Target, small ribosomal subunit protein bS6 from the Patescibacteria group (possibly a single domain of it): MSIYEFALVLREEAGKSEAELKKIAAEIVSKVKGKITSINSLGLKQLSYPVKKALKGWVLFMEIEAEGSEMKSLDRNLKINDQVLRNLIIKKE

Starting binder, a nanobody of 119 residues: QVQLQESGGGLVQSGGSLRLSCAASRNDAFIIRMGWYRQAPGNQRELVASIGYFGSTNYVDSVKGRFTISRDIAENTVYLQMNSLNPEDTAVYYCKGLELKGITLETYWGKGTQVTVSS

Computed backbone of the complex, before any changes:
Amino acid sequence: MSIYEFALVLREEAGKSEAELKKIAAEIVSKVKGKITSINSLGLKQLSYPVKKALKGWVLFMEIEAEGSEMKSLDRNLKINDQVLRNLIIKKE
Amino acid sequence: QVQLQESGGGLVQSGGSLRLSCAASRNDAFIIRMGWYRQAPGNQRELVASIGYFGSTNYVDSVKGRFTISRDIAENTVYLQMNSLNPEDTAVYYCKGLELKGITLETYWGKGTQVTVSS
Repeated sequence: MSIYEFALVLREEAGKSEAELKKIAAEIVSKVKGKITSINSLGLKQLSYPVKKALKGWVLFMEIEAEGSEMKSLDRNLKINDQVLRNLIIKKE
Repeated sequence: QVQLQESGGGLVQSGGSLRLSCAASRNDAFIIRMGWYRQAPGNQRELVASIGYFGSTNYVDSVKGRFTISRDIAENTVYLQMNSLNPEDTAVYYCKGLELKGITLETYWGKGTQVTVSS
């Protein structure tokens, strides 16, 4: 188990509340047997360029515990998820 | 753009202490990680300490127990308390900030502040 910082950008349509958006994040992380230890919602943000035809997205920034071996699977799962516009996974040193 | 400004460097005797500060020019930037790096003459710039948005810290082994990193999230400011300084700590200390801007990461560096530890 290692600690990762993880930014997630979701479609505007993915949810109507922070609680719904955080549930989506929790389900994504649980599919790789991870755990969210801290999470902050940054709100609906303008994107600097269109991503999958979206101009805005919900930005979530979190700290997760997960196995290093699961990070490729997490990254892959996020890239094929229609609700996810972008992701960024940062391993803490 | 974010600009980082260091302060608190100077000349100190061995065994002494200094407190470095680094403030970002905007407190509304979402800076997910701030840290201190140092570069002595003839060496590569190396990590000294970093601190994340949620408070997790990382230190190079040579400073553990002597240096403490902290940050003020509201002011986008990072601090490095340096105790029990020795001449090997002599270097230019640089502040680094990592901003999450939309969906991209942007890295900022300060100009650096000299720390000189005399015997």

The site lay mainly on the target's β-strands. From the binder's CDR1, Phe30 and Ile32 met target Phe61, and Arg33 formed a salt bridge with target Glu5. From CDR2, Tyr53 and Phe54 lay around target Asn40, while CDR3 reached target Ala7, Arg86, Leu88 and Ile90. Numbering is sequential along each chain rather than by an antibody scheme, and all substitutions were in the binder. Structures and binding effects alike were computed and would need experimental confirmation.

The first design carried Ile103→Leu in CDR3, where isoleucine rested against target Arg86. When this was introduced into the starting binder, predicted binding was essentially unchanged, and the start remained the current lead. Leucine kept Arg86 and added target Val9 and Asn87, but the two greasy isomers seemed to serve about equally.

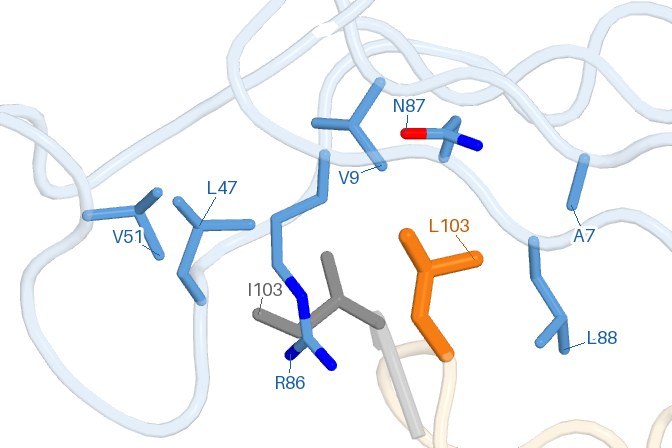
Ile103→Leu near target Val9, Arg86 and Asn87, with the old side chain gray, the new one orange and target residues blue. In every panel, a dashed line is a polar contact in that particular model; only those that persist from model to model count as bonds in the text.

Phe30→Leu replaced a CDR1 ring lying against target Leu42 and Phe61. The complex was predicted to form less readily, and the substitution was set aside. Leucine held Leu42 but no longer reached Phe61, so lost aromatic contact was the likely cost in this background.

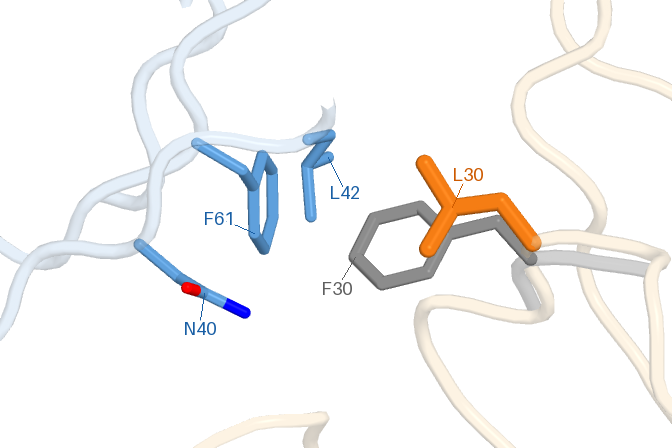
Phe30→Leu beside target Leu42 and Phe61.

Leu100→Val shortened the CDR3 side chain that covered target Ala7. Placed in the current lead, it shifted predicted binding unfavorably and was dropped. Valine left Ala7 and only grazed target Leu88. Alanine offers just a methyl group, so its partner probably had to supply the reach.

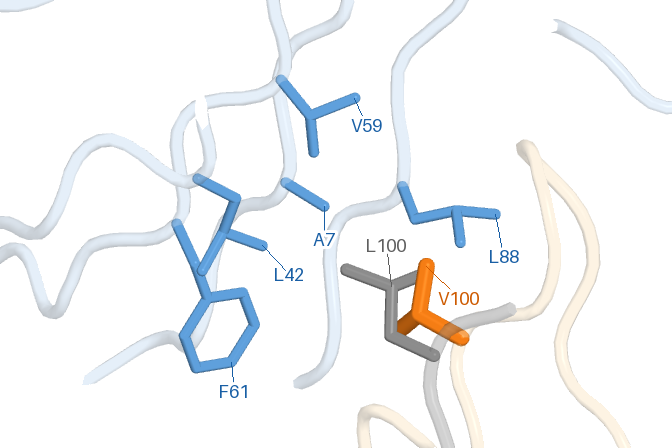
Leu100→Val near target Ala7 and Leu88.

The next design combined Phe54→Ser/Asn58→Asp/Ile103→Leu. Phe54 had spread across target Ser38, Ile39, Asn40, Phe61, Met62 and Glu63, Asn58 had brushed target Glu93, and Ile103 had met target Arg86. With these introduced, predicted affinity fell, and the lead stood. Ser54 retained only Glu63, with a hydrogen bond, Asp58 grazed target Lys92, and Leu103 sat as before. Losing the broad ring was a plausible cause, though it was not isolated.

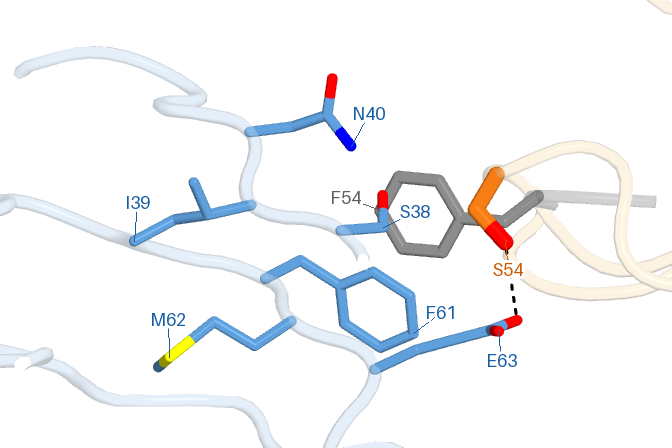
Phe54→Ser facing target Ser38, Asn40, Phe61 and Glu63.

Phe30→Leu/Arg33→Val/Leu105→Tyr altered the residues touching, respectively, target Leu42 and Phe61, target Glu5 and Lys92, and target Leu88 and Ile90. Predicted binding was greatly weakened, and none was kept. The binder could not be placed reliably, so no new contacts could be read. Valine could not have maintained the Glu5 salt bridge, but that was only one possible cause.

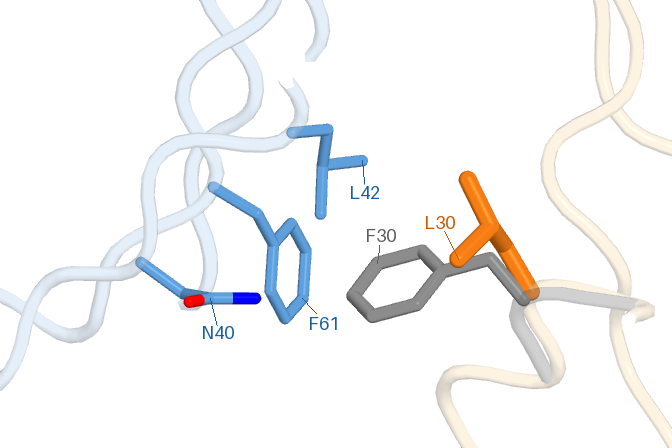
Phe30→Leu, overlaid on the earlier design's pose, near target Leu42 and Phe61.

Gly102→Val added a side chain at a CDR3 position with no consistent target contact. The complex was predicted to form more readily, and this became the current lead. Valine settled against target Lys45, presumably using the hydrocarbon stretch of the lysine; its branching may also have steadied the loop.

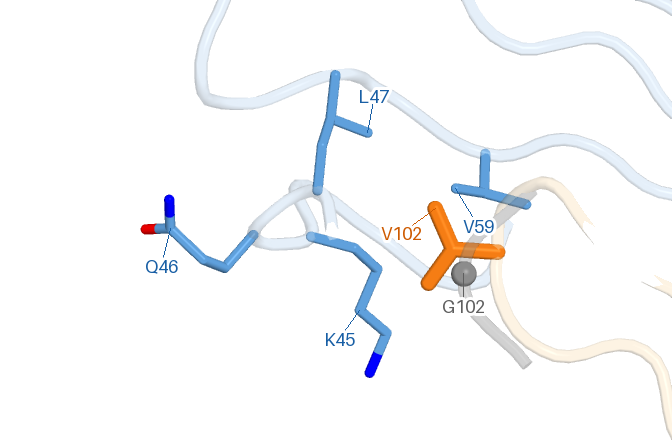
Gly102→Val beside target Lys45, Gln46 and Leu47.

Ser56→Arg lengthened a CDR2 residue that had only skimmed target Glu63 and Lys92. It shifted predicted binding favorably and was carried forward. Arginine lay against target Ile3 and formed a salt bridge with Glu63, while binder Asn58 lost its packing with target Glu93. A long, positively tipped side chain appeared to suit this pairing of a hydrophobic and an acidic residue.

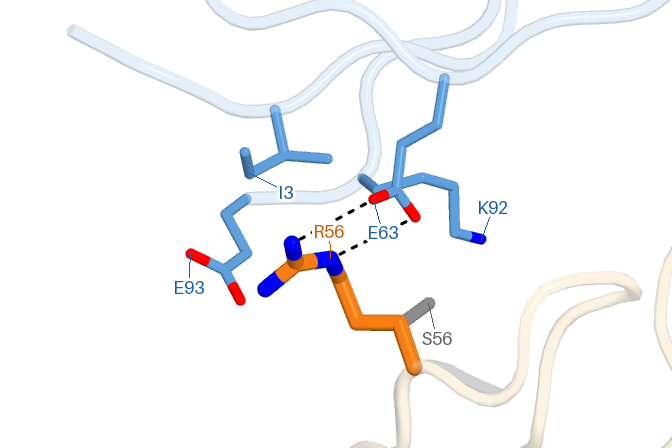
Ser56→Arg near target Ile3 and Glu63.

Val102→His exchanged the residue resting on target Lys45. Predicted affinity fell, and valine stayed. Histidine gave up Lys45 and made only glancing contact with target Gln46 and Ser48. Binder Ile103 gained target Ala7 and Leu88, apparently too little to compensate. Like glycine, the polar ring lacked the contact that valine provided.

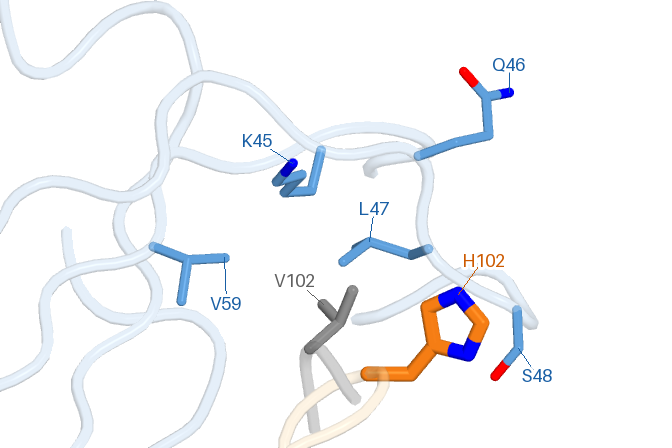
Val102→His near target Lys45, Gln46 and Ser48.

Phe30→Leu/Ile32→Val/Ile103→Leu followed. In the current lead, Phe30 touched target Leu42 and Phe61, Ile32 touched Phe61, and Ile103 touched target Tyr49 and Arg86. When the set was introduced, predicted binding improved, and all three were carried forward.

Leu30 kept only Leu42, and Val32 kept Phe61. Leu103 nestled among target Leu47, Tyr49, Val51 and Arg86, with a backbone hydrogen bond to Arg86. Binder Tyr53 gained contact with Phe61 and a backbone hydrogen bond to target Glu5, and framework Tyr37 bonded to target Glu93, while binder Leu100 lost Phe61. Tried singly in the starting binder, Leu30 had been unfavorable and Leu103 neutral. The gain may therefore have come from joint repacking, and no single substitution could be credited.

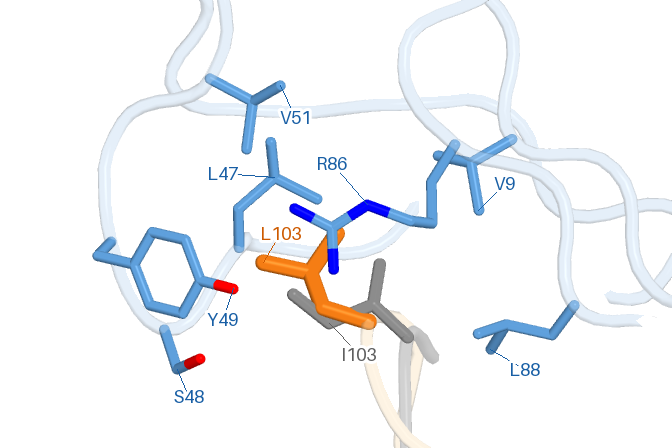
Ile103→Leu among target Leu47, Tyr49, Val51 and Arg86.

Leu103→Gly removed the side chain from that cluster of target Leu47, Tyr49, Val51 and Arg86. The complex was predicted to form less readily, so leucine was retained. The backbone bond to Arg86 survived, but the packing vanished. New contacts from binder Arg33 to target Glu93 and binder Leu100 to target Phe61 did not make up for it, suggesting that hydrophobic bulk mattered here.

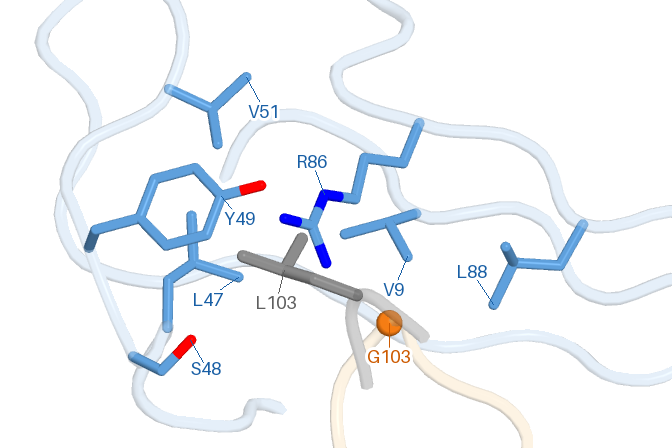
Leu103→Gly among target Leu47, Tyr49, Val51 and Arg86.

Leu98→Met changed the CDR3 residue lying against target Ile90. It left predicted binding where it was and was not adopted. Methionine made the same contact, as might be expected of a flexible nonpolar side chain of similar size.

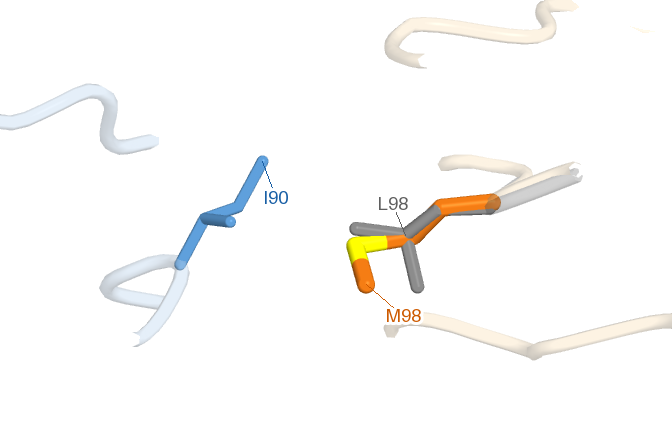
Leu98→Met next to target Ile90.

Thr104→Gln involved a CDR3 residue that just brushed target Leu88. Predicted affinity held steady, and the lead was unchanged. Glutamine was equally marginal, so this side chain probably contributed little.

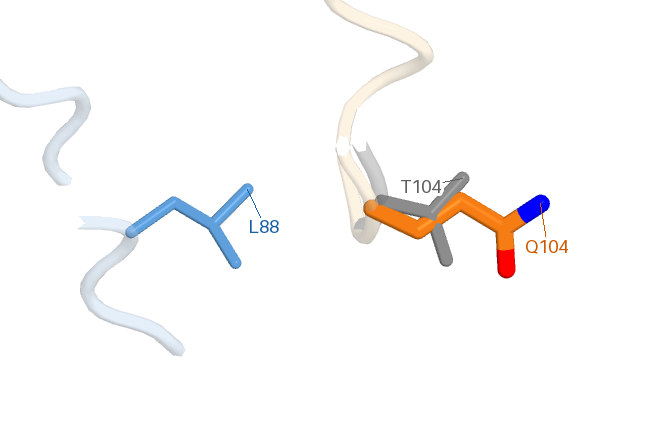
Thr104→Gln near target Leu88.

Arg56→Ser/Leu98→Phe/Leu100→Tyr replaced the partners of target Ile3 and Glu63, of target Ile90, and of target Ala7, respectively. Predicted binding was sharply weakened, and the design was discarded. Ser56 had a hydrogen bond to Glu63 in place of the salt bridge, Phe98 found no stable contact, and binder Leu30 lost target Leu42. Tyr100 spread over target Ala7, Val59, Phe61 and Leu88, yet this wider footprint did not rescue the design. Undoing the earlier gain at position 56 probably explained part of the loss.

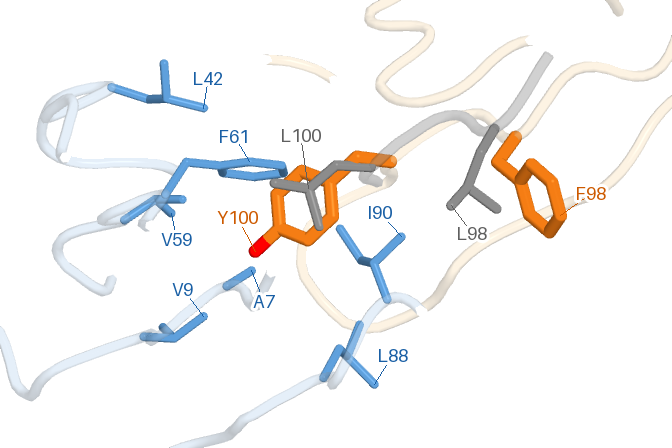
Leu100→Tyr and Leu98→Phe near target Ala7, Val59, Phe61, Leu88 and Ile90.

Asn58→Thr changed a CDR2 residue at the fringe of target Glu93. The complex was predicted to form about as readily, and asparagine stayed. Threonine made no lasting contact, while the binder's own Leu47 moved against Glu93. Position 58 appeared peripheral.

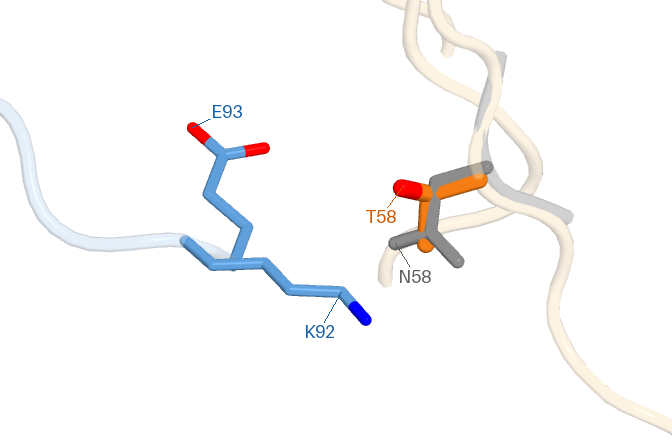
Asn58→Thr near target Lys92 and Glu93.

In Gly52→Leu/Leu100→Arg/Leu103→Asn, the old glycine had skimmed target Glu5, Leu100 had covered target Ala7, and Leu103 had filled the cluster around target Tyr49. The combination shifted predicted binding very unfavorably and was dropped. No dependable binding geometry emerged. Crowding at position 52 and charged or polar groups on greasy surfaces were plausible causes, but could not be separated.

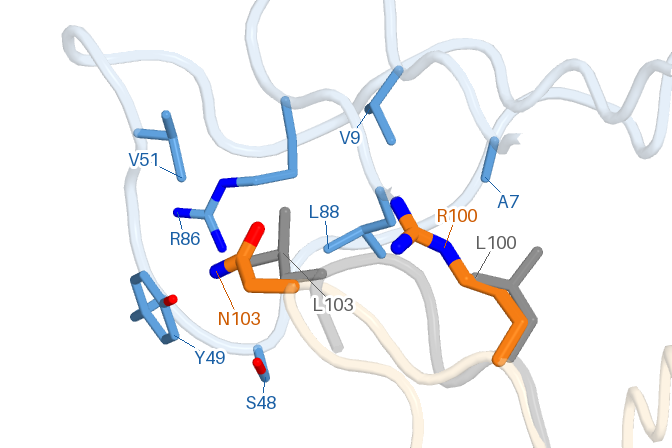
Leu103→Asn and Leu100→Arg, overlaid on the earlier design's pose, near target Ala7, Tyr49, Val51 and Arg86.

Phe54→His swapped the ring spanning target Ser38 to Asn40 and Phe61 to Glu63. Predicted affinity fell, and phenylalanine was kept. Histidine held Ser38, Phe61 and Met62 but lost Ile39 and Glu63. It formed a hydrogen bond to Asn40 as binder Tyr53 lost its own. Consistent with the serine design, broad nonpolar coverage seemed worth more here than a hydrogen bond.

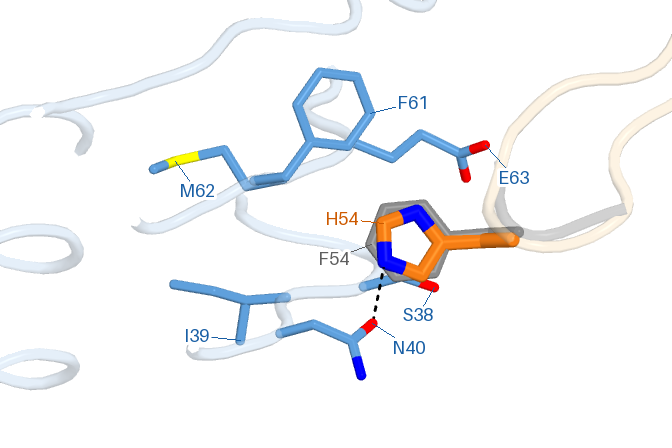
Phe54→His facing target Ser38, Asn40, Phe61 and Met62.

Ile31→Phe enlarged a CDR1 residue with no regular target contact. Predicted binding was essentially unchanged, and the lead stood. The ring did not engage the target either. Binder Tyr53 lost its backbone bond to target Glu5, at no evident cost.

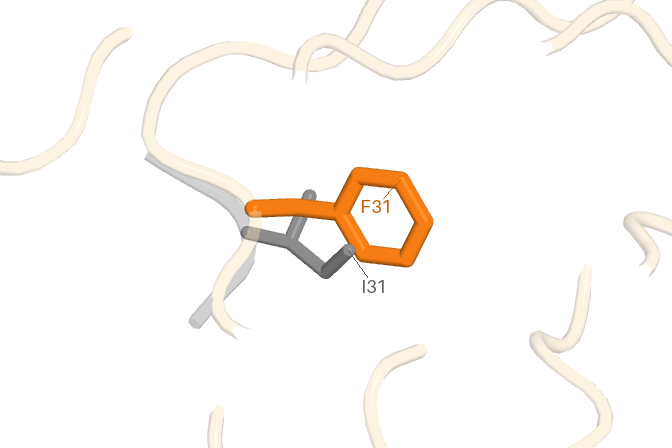
Ile31→Phe, with no target residue close enough to be drawn.

Val32→Leu/Lys96→His/Leu100→Tyr altered residues that touched target Phe61, grazed target Glu93 and covered target Ala7, respectively. The complex was predicted to form less readily, and the set was not kept. Leu32 retained Phe61, His96 made no steady contact, and Tyr100 reached target Ala7, Val59 and Leu88. Binder Arg56 and Val102 picked up target Lys92 and Val59, but the binder lost its Tyr37 bond to Glu93 and its Leu98 contact with target Ile90. Binder Arg33 also approached the like-charged Lys92. Tyrosine may have displaced its neighbors, though it was never tested alone.

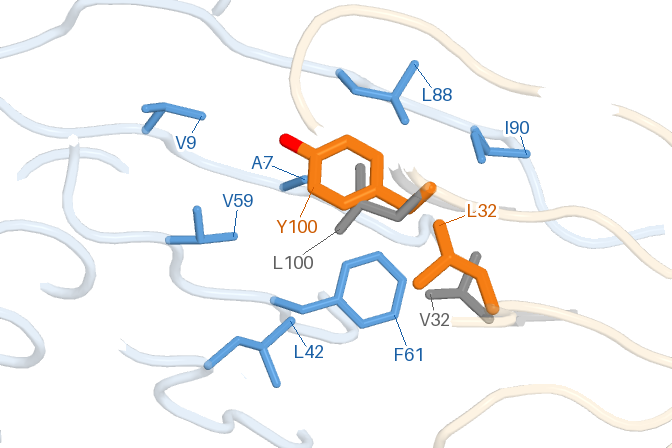
Leu100→Tyr and Val32→Leu near target Ala7, Val59, Phe61 and Leu88.

Arg33→Asn/Arg56→Ile/Leu100→Arg changed the salt-bridge partners of target Glu5 and Glu63 and the residue over target Ala7. It shifted predicted binding strongly for the worse and was discarded. The model gave no trustworthy placement. Removing both bridges while putting a charge on nonpolar surface could account for this, though the individual shares were unknown.

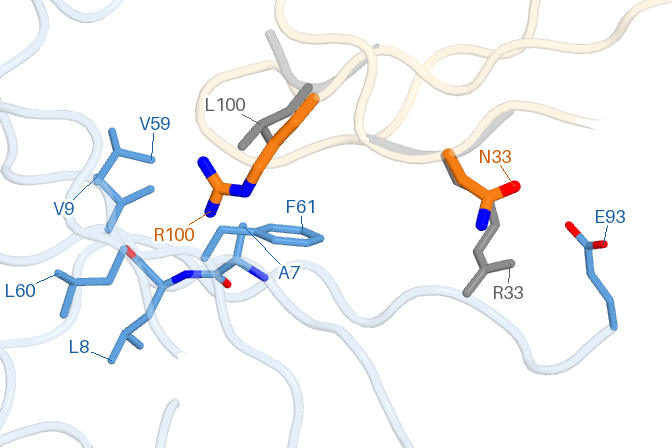
Leu100→Arg and Arg33→Asn, overlaid on the earlier design's pose, near target Ala7, Val59, Phe61 and Glu93.

The best design overall carried Phe30→Leu/Ile32→Val/Ser56→Arg/Gly102→Val/Ile103→Leu. It was predicted to bind far better than the start, with a confidently modelled interface.

Final sequence: QVQLQESGGGLVQSGGSLRLSCAASRNDALIVRMGWYRQAPGNQRELVASIGYFGRTNYVDSVKGRFTISRDIAENTVYLQMNSLNPEDTAVYYCKGLELKVLTLETYWGKGTQVTVSS

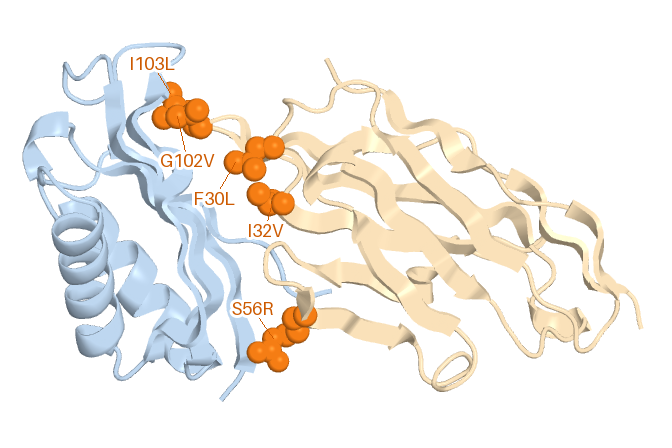
The whole final complex, with the target pale blue, the binder pale orange and side chains that differ from the start as orange spheres.

The predictions favored a binder with well-fitted hydrophobic side chains flanked by salt bridges. Single substitutions supported Phe54 across the target strands bearing Asn40 and Phe61, Leu100 reaching target Ala7, and compact Val102 against target Lys45. They also supported an aliphatic side chain such as Leu103 near target Tyr49 and Arg86, and Arg56 spanning target Ile3 and Glu63.

Binder Arg33 paired with target Glu5, although its removal was tested only in combinations, and Leu30 and Val32 were favored only as part of a set. Binder Tyr53 bonded to target Asn40, Tyr37 and Ser50 to target Glu93, and Leu105 covered target Leu88, but none was probed alone. Position 98 accepted leucine or methionine against target Ile90, and positions 31, 58 and 104 tolerated the single changes tried. The predictions argued against shrinking positions 100 and 103, against polar replacements at 54 and 102, and against combinations that removed the interface arginines or put arginine or tyrosine at position 100.